Designing a minibinder against a lipoprotein with a Yx(FWY)xxD motif

A glycine at the start of a short helix marks this binding site: with no side chain, it leaves its backbone open to a partner. Around it lie loops carrying aromatic, aliphatic and polar residues. The target is a lipoprotein with a Yx(FWY)xxD motif from Alphaproteobacteria, and the binder is a 63-residue minibinder with three helices. All structures here are computed models, and the binding outcomes are predictions drawn from them rather than measurements.

Target sequence: MNRFFTMTAAATAALTLAACDAYAAGHASSDVKTSDAGYFTDGHDMTLYTFDKDEAGKSNCNAGCAKAWPPLLVESDKPLPEGFSVISRKNGDQQIAYKDQPLYLWIQDKKPGQTTGDGVQGVWHIAKP

Starting binder: QLTPEEVADELFGQIKAFSRELEAEGRPELLKRFVDFVLEALNESDFEETLERVRRFIRRARQ

Predicted complex (target, then binder):
Amino acid sequence: MNRFFTMTAAATAALTLAACDAYAAGHASSDVKTSDAGYFTDGHDMTLYTFDKDEAGKSNCNAGCAKAWPPLLVESDKPLPEGFSVISRKNGDQQIAYKDQPLYLWIQDKKPGQTTGDGVQGVWHIAKP
Amino acid sequence: QLTPEEVADELFGQIKAFSRELEAEGRPELLKRFVDFVLEALNESDFEETLERVRRFIRRARQ
């Protein structure tokens, strides 16, 4: 009588599914995303901003400015979505831009979903399509 | 002593508070000068030096 069975398989299938789910949750990315609220974020759901003193394709935010508003740097070799491009910073870093507007993070946003950089000094704005 | 993060929090807190003060007092030309001053200081200096320059600007503007 081959009534063991049980063992079967079942157990194995379940384990593999759990492992697959974990990989999706662990990805860090320099990619850009559009949040459910309609503004751009980085791969960690942190809000992105534009700076009114920038020029098309050129960042004018350096030194202490760039420490307060870290440039969104390219980290992946994957293609960017339509409308996004890469610019070179004075120090050689490669910064992501949208429609030639350089993109930044904000040092005082501590958690995903925070938008505390909007309107700072009247020249910083949430980046939107 | 303040950590770099605490210095940044103090700096941007004072920038925000004084900008709101100038808006409330209807002083748009001084607000523009202050914004330009802060942007230049940040591009030239670290947070601690920028904070000292901002504090000095604010004191002079209130005299």

At the start, binder helix 1 lies across target A68, W106, Q108, K110 and Q121. Helix 2 meets target F51, K53, N62, G64, C65, Q121 and V123, while helix 3 adds the ring of binder F47. Each variant is made from, and compared with, the best design so far, called the reference. Every swap is in the binder.

1. What happens with I15K in helix 1 and D36E in helix 2? Result: The modelled interaction gets much weaker. K15 still rests against target Q121, and binder A8 gains contact with target I107, but E36 loses the salt bridge that aspartate makes to target K53. Either the lost bridge or the new charge at position 15 could be responsible.

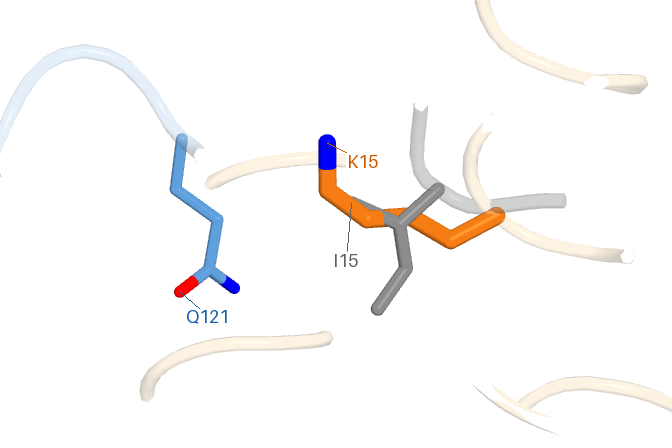
I15K beside target Q121, with the old side chain in gray, the new one in orange and the target's residues in blue. In every panel, a dashed line is a polar contact in that particular model; some don't hold up in repeat predictions, and the text doesn't count them.

2. How does I15K fare when paired with D9T, also in helix 1? Result: The pair weakens the modelled interaction. T9 keeps the hydrogen bond to target Q108, and K15 stays against Q121. Binder E5 and F12 gain contacts with target I107 and V120 respectively, while binder V35 leaves Q121. Both variants so far share I15K, which casts suspicion on the lysine without isolating it.

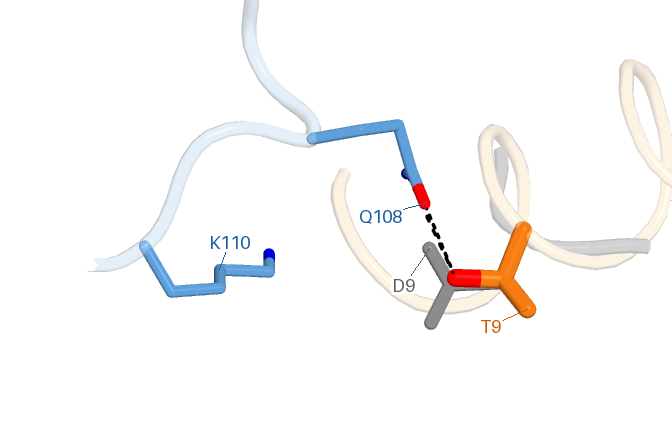
D9T with target Q108 and K110.

3. What do D9E in helix 1 and L39Y in helix 2 do together? Result: The predicted interaction is weaker. E9 gives up the hydrogen bond to target Q108 and only grazes Q108 and K110. Y39 keeps target F51 and K53 but trades V123 for N60, hydrogen bonding to its backbone. That new bond apparently does not make up for the other changes.

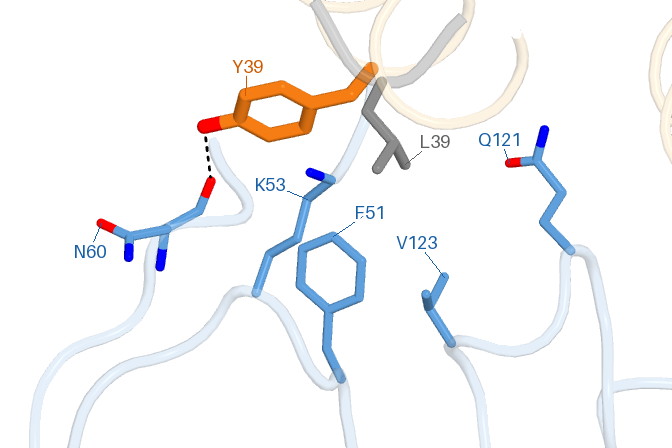
L39Y among target F51, K53, N60, Q121 and V123.

4. What follows from V35N and N43W, both in helix 2? Result: The modelled interaction weakens sharply. N35 stays against target Q121 and adds hydrogen bonds to it. W43 loses the asparagine's bond to the backbone of target N62 and only brushes N62, A63 and G64, while binder L42 loses its packing against target C65. A bulky ring may suit this loop poorly, though V35N could share the blame.

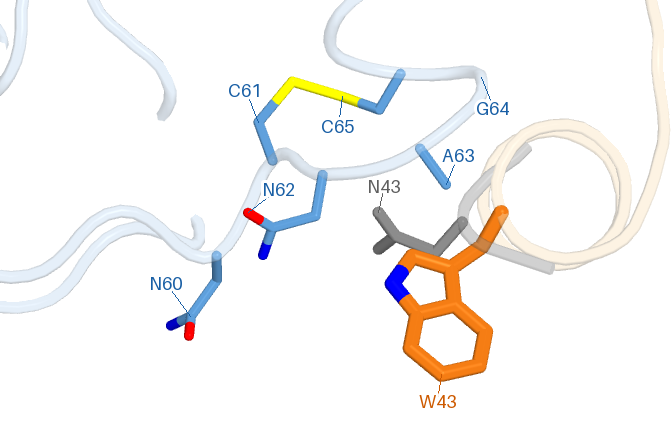
N43W beside the target stretch from N60 to C65.

5. How does the binder respond to two tyrosines, F12Y and N43Y? Result: The predicted interaction is much weaker. In the reference, F12 lies against target A68 and W106, and N43 bonds to the backbone of target N62. The variant cannot be placed reliably on the target, so contacts cannot show whether the added hydroxyl at 12 or the larger side chain at 43 matters more.

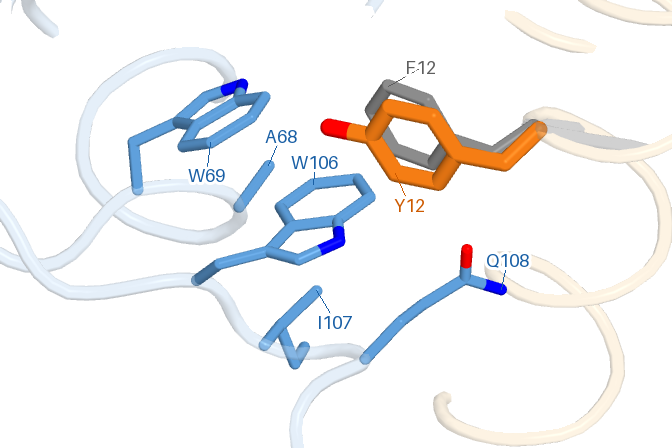
F12Y, laid onto the earlier design's pose, with target A68, W69, W106, I107 and Q108.

6. What if D9T is combined with R56E in helix 3? Result: The modelled interaction gets stronger, and this variant becomes the reference. T9 now only skims target Q108, and position 56 has no steady target contact before or after. Binder N43 gains a hydrogen bond to target N62, while binder V35 leaves Q121. These contacts do not clearly explain the gain, and neither swap can take sole credit.

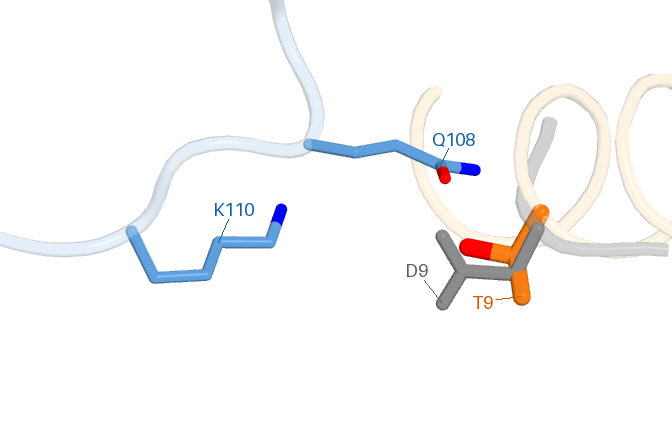
D9T near target Q108 and K110.

7. What does A8V in helix 1 do alone? Result: It strengthens the modelled interaction and is carried forward. Alanine hardly reaches target I107 and Q108, whereas valine sits against both, so its branched side chain plausibly fills spare room. Elsewhere, binder S19 gains a hydrogen bond to target Q121 and binder V35 meets K53. Binder L39 leaves target V123, and binder L42 and N43 give up some hydrogen bonding.

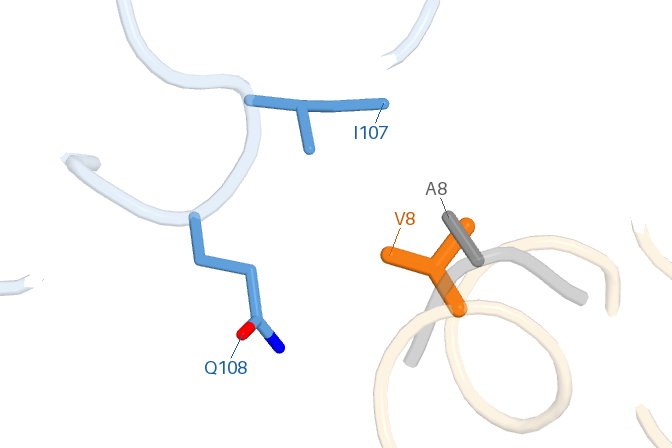
A8V with target I107 and Q108.

8. What is the effect of F47T in helix 3? Result: The modelled interaction stays about the same, and the reference keeps F47. Threonine retains target G64 and K67 but loses A68. The pose shifts, bringing binder F12 to target V120 and binder L39 back to V123, while binder S19 leaves Q121. Gains and losses across the interface may roughly cancel.

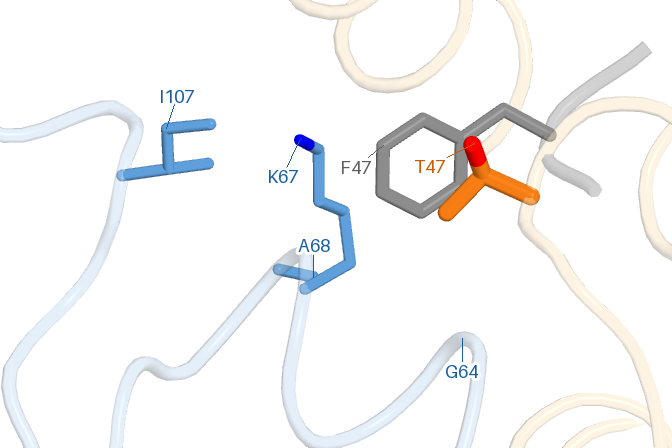
F47T with target G64, K67, A68 and I107.

9. What comes of E5D in helix 1 with K32A in helix 2? Result: The predicted interaction grows stronger, and both swaps join the reference. E5 has only a glancing contact with target K110, and the shorter D5 has no steady contact at all. Position 32 has none in either form. The contacts therefore leave this improvement unexplained.

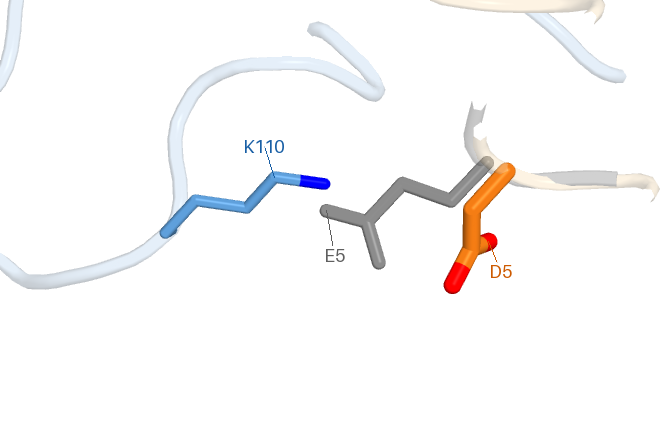
E5D and target K110.

10. How do K16A and E25Q, both in helix 1, affect the design? Result: They make the modelled interaction weaker. In the reference, K16 hydrogen bonds to target Q108, which an alanine side chain cannot do. Position 25 makes no lasting target contact with either residue. The lost bond is the likelier cause, although the swaps are not tested separately.

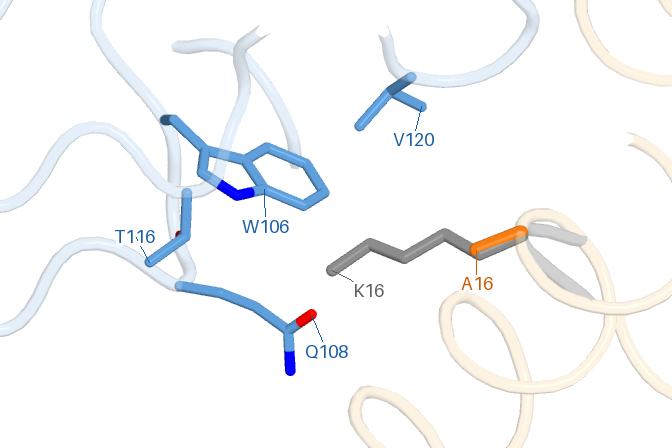
K16A with target W106, Q108, T116 and V120.

11. What does N43L in helix 2 do on its own? Result: The modelled interaction becomes much weaker. N43 hydrogen bonds to the backbone of target N60 and N62, whereas leucine simply leans on N62. Binder F47 also loses target I107. Leucine is close to asparagine in size, so the likely problem is a nonpolar group placed against the loop's polar backbone.

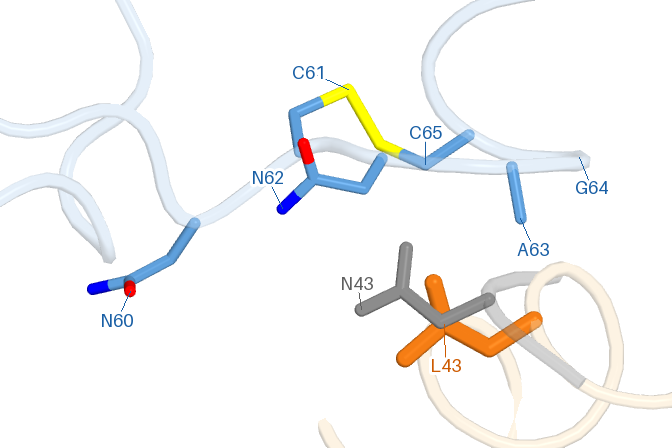
N43L alongside target residues N60 to C65.

12. What happens when helix 2 carries D36I and L42K? Result: Predicted binding is far weaker. In the reference, D36 forms a salt bridge with target K53, and L42 covers G64 and C65 while its backbone hydrogen bonds to that of G64. The variant has no dependable pose, so its contacts are unknown. Removing the acid and putting a charge in the leucine's place are both plausible costs.

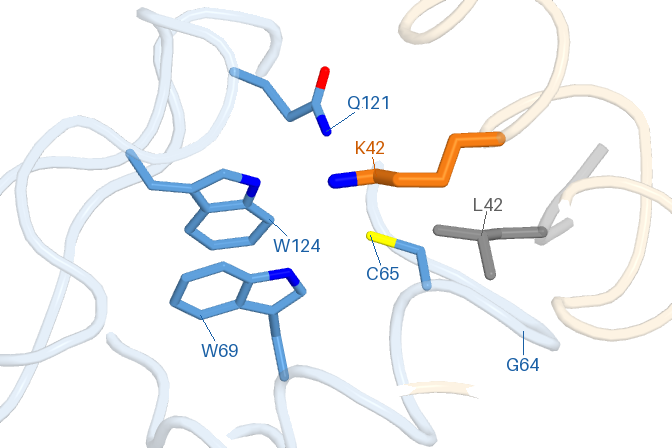
L42K with target G64, C65, W69, Q121 and W124.

13. How does the single swap L42Y fare? Result: The modelled interaction gets much weaker. Tyrosine keeps the backbone hydrogen bond to target G64 and still lies against G64 and C65, while binder F47 loses target I107. So small a change in contacts hardly explains so large a drop. Perhaps the ring fits poorly where the two backbones come close.

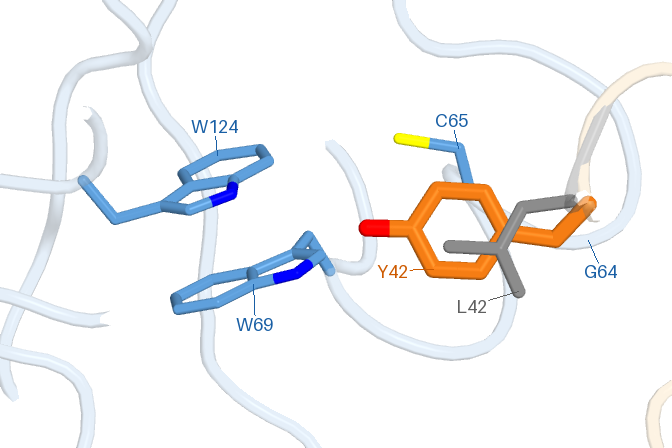
L42Y with target G64, C65, W69 and W124.

14. What do E23Q in helix 1 and N43D in helix 2 change? Result: The predicted interaction is essentially unchanged, and the reference stands. Position 23 grazes target Q121 and G122 either way. D43 loses the bonds to the backbone of target N60 and N62 and only brushes A63. This suggests that losing those bonds is not enough to explain N43L.

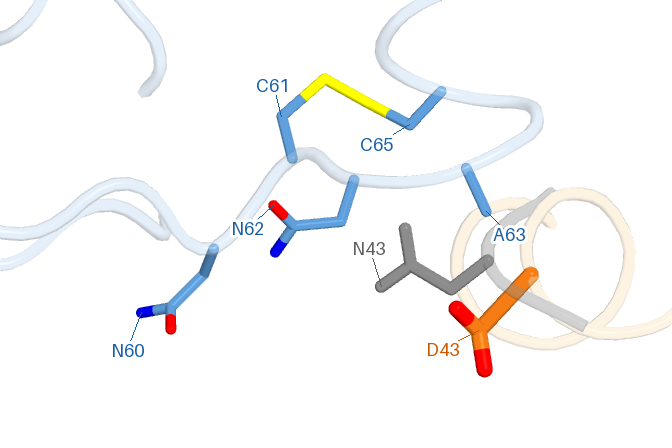
N43D with target N60, C61, N62, A63 and C65.

15. What follows from S19L and E23Y in helix 1? Result: The modelled interaction weakens greatly. In the reference, the small S19 sits against target Q121 and hydrogen bonds to it, while E23 lightly touches Q121 and G122. No reliable placement emerges for the variant. Leucine cannot make the serine's bond, and either larger side chain might crowd this loop.

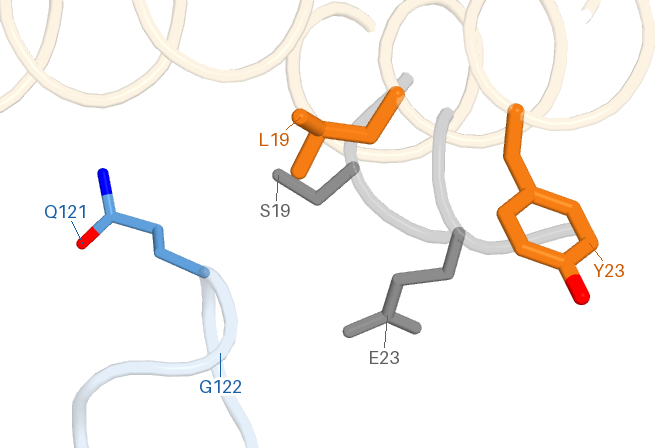
S19L and E23Y with target Q121 and G122.

16. How does L39M behave alongside N43D in helix 2? Result: Together they give a weaker modelled interaction. L39 contacts target F51, K53 and C65, but methionine keeps only F51, and binder V35 also loses K53. D43 again trades its hydrogen bonds for a light touch on target A63. The branched leucine may fill this spot better than flexible methionine.

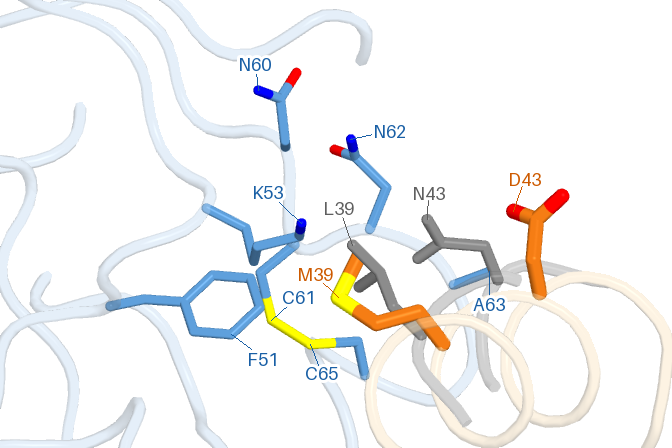
L39M and N43D with target F51, K53, N60 to A63, and C65.

17. What does N43D do by itself? Result: The modelled interaction holds about level, and the reference keeps N43. Aspartate loses the bonds to the backbone of target N60 and N62, only skimming N62 and A63. Being small and polar thus seems to matter more here than those bonds. This also points to L39M as the cost in variant 16.

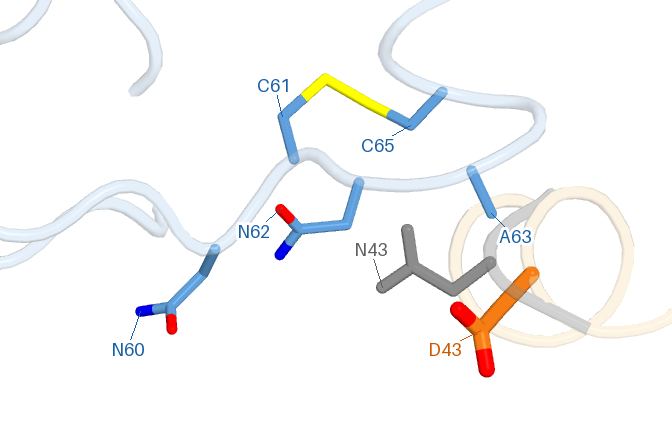
N43D beside target N60, C61, N62, A63 and C65.

The best design overall is variant 9, which carries E5D, A8V, D9T, K32A and R56E. Its modelled interaction is much stronger than that of the starting binder, and its interface is predicted with confidence.

Final binder: QLTPDEVVTELFGQIKAFSRELEAEGRPELLARFVDFVLEALNESDFEETLERVREFIRRARQ

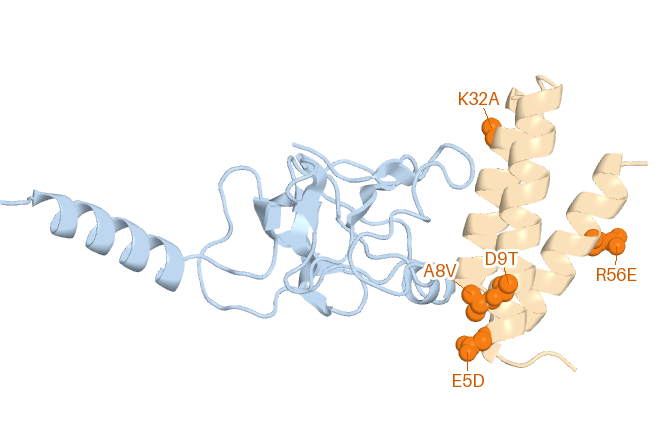
The whole final complex, with the target in pale blue, the binder in pale orange and the side chains that differ from the start as orange spheres.

What does this target want from a binder? On helix 1, the predictions favor valine at position 8 against target I107 and Q108, the only gain traced to a single swap. The favored design also keeps aromatic F12 against target A68 and W106, nonpolar I15 against Q121, and hydrogen bonds from K16 to target Q108 and from S19 to Q121. Support for those four positions comes only from paired swaps.

On helix 2, the predictions favor leucine at 39 against target F51, K53 and C65, leucine at 42 over G64 and C65, and a small polar residue, asparagine or aspartate, at 43. Binder V35 and the salt bridge from D36 to target K53 look worth keeping, again on paired evidence. On helix 3, position 47 accepts either phenylalanine or threonine.

The predictions disfavor tyrosine at 42, leucine at 43 and probably methionine at 39. Variants carrying lysine at 15 or 42, aromatic rings at 39 or 43, or bulkier residues at 19 and 23 also have weaker modelled interactions, though each of those swaps comes with a partner.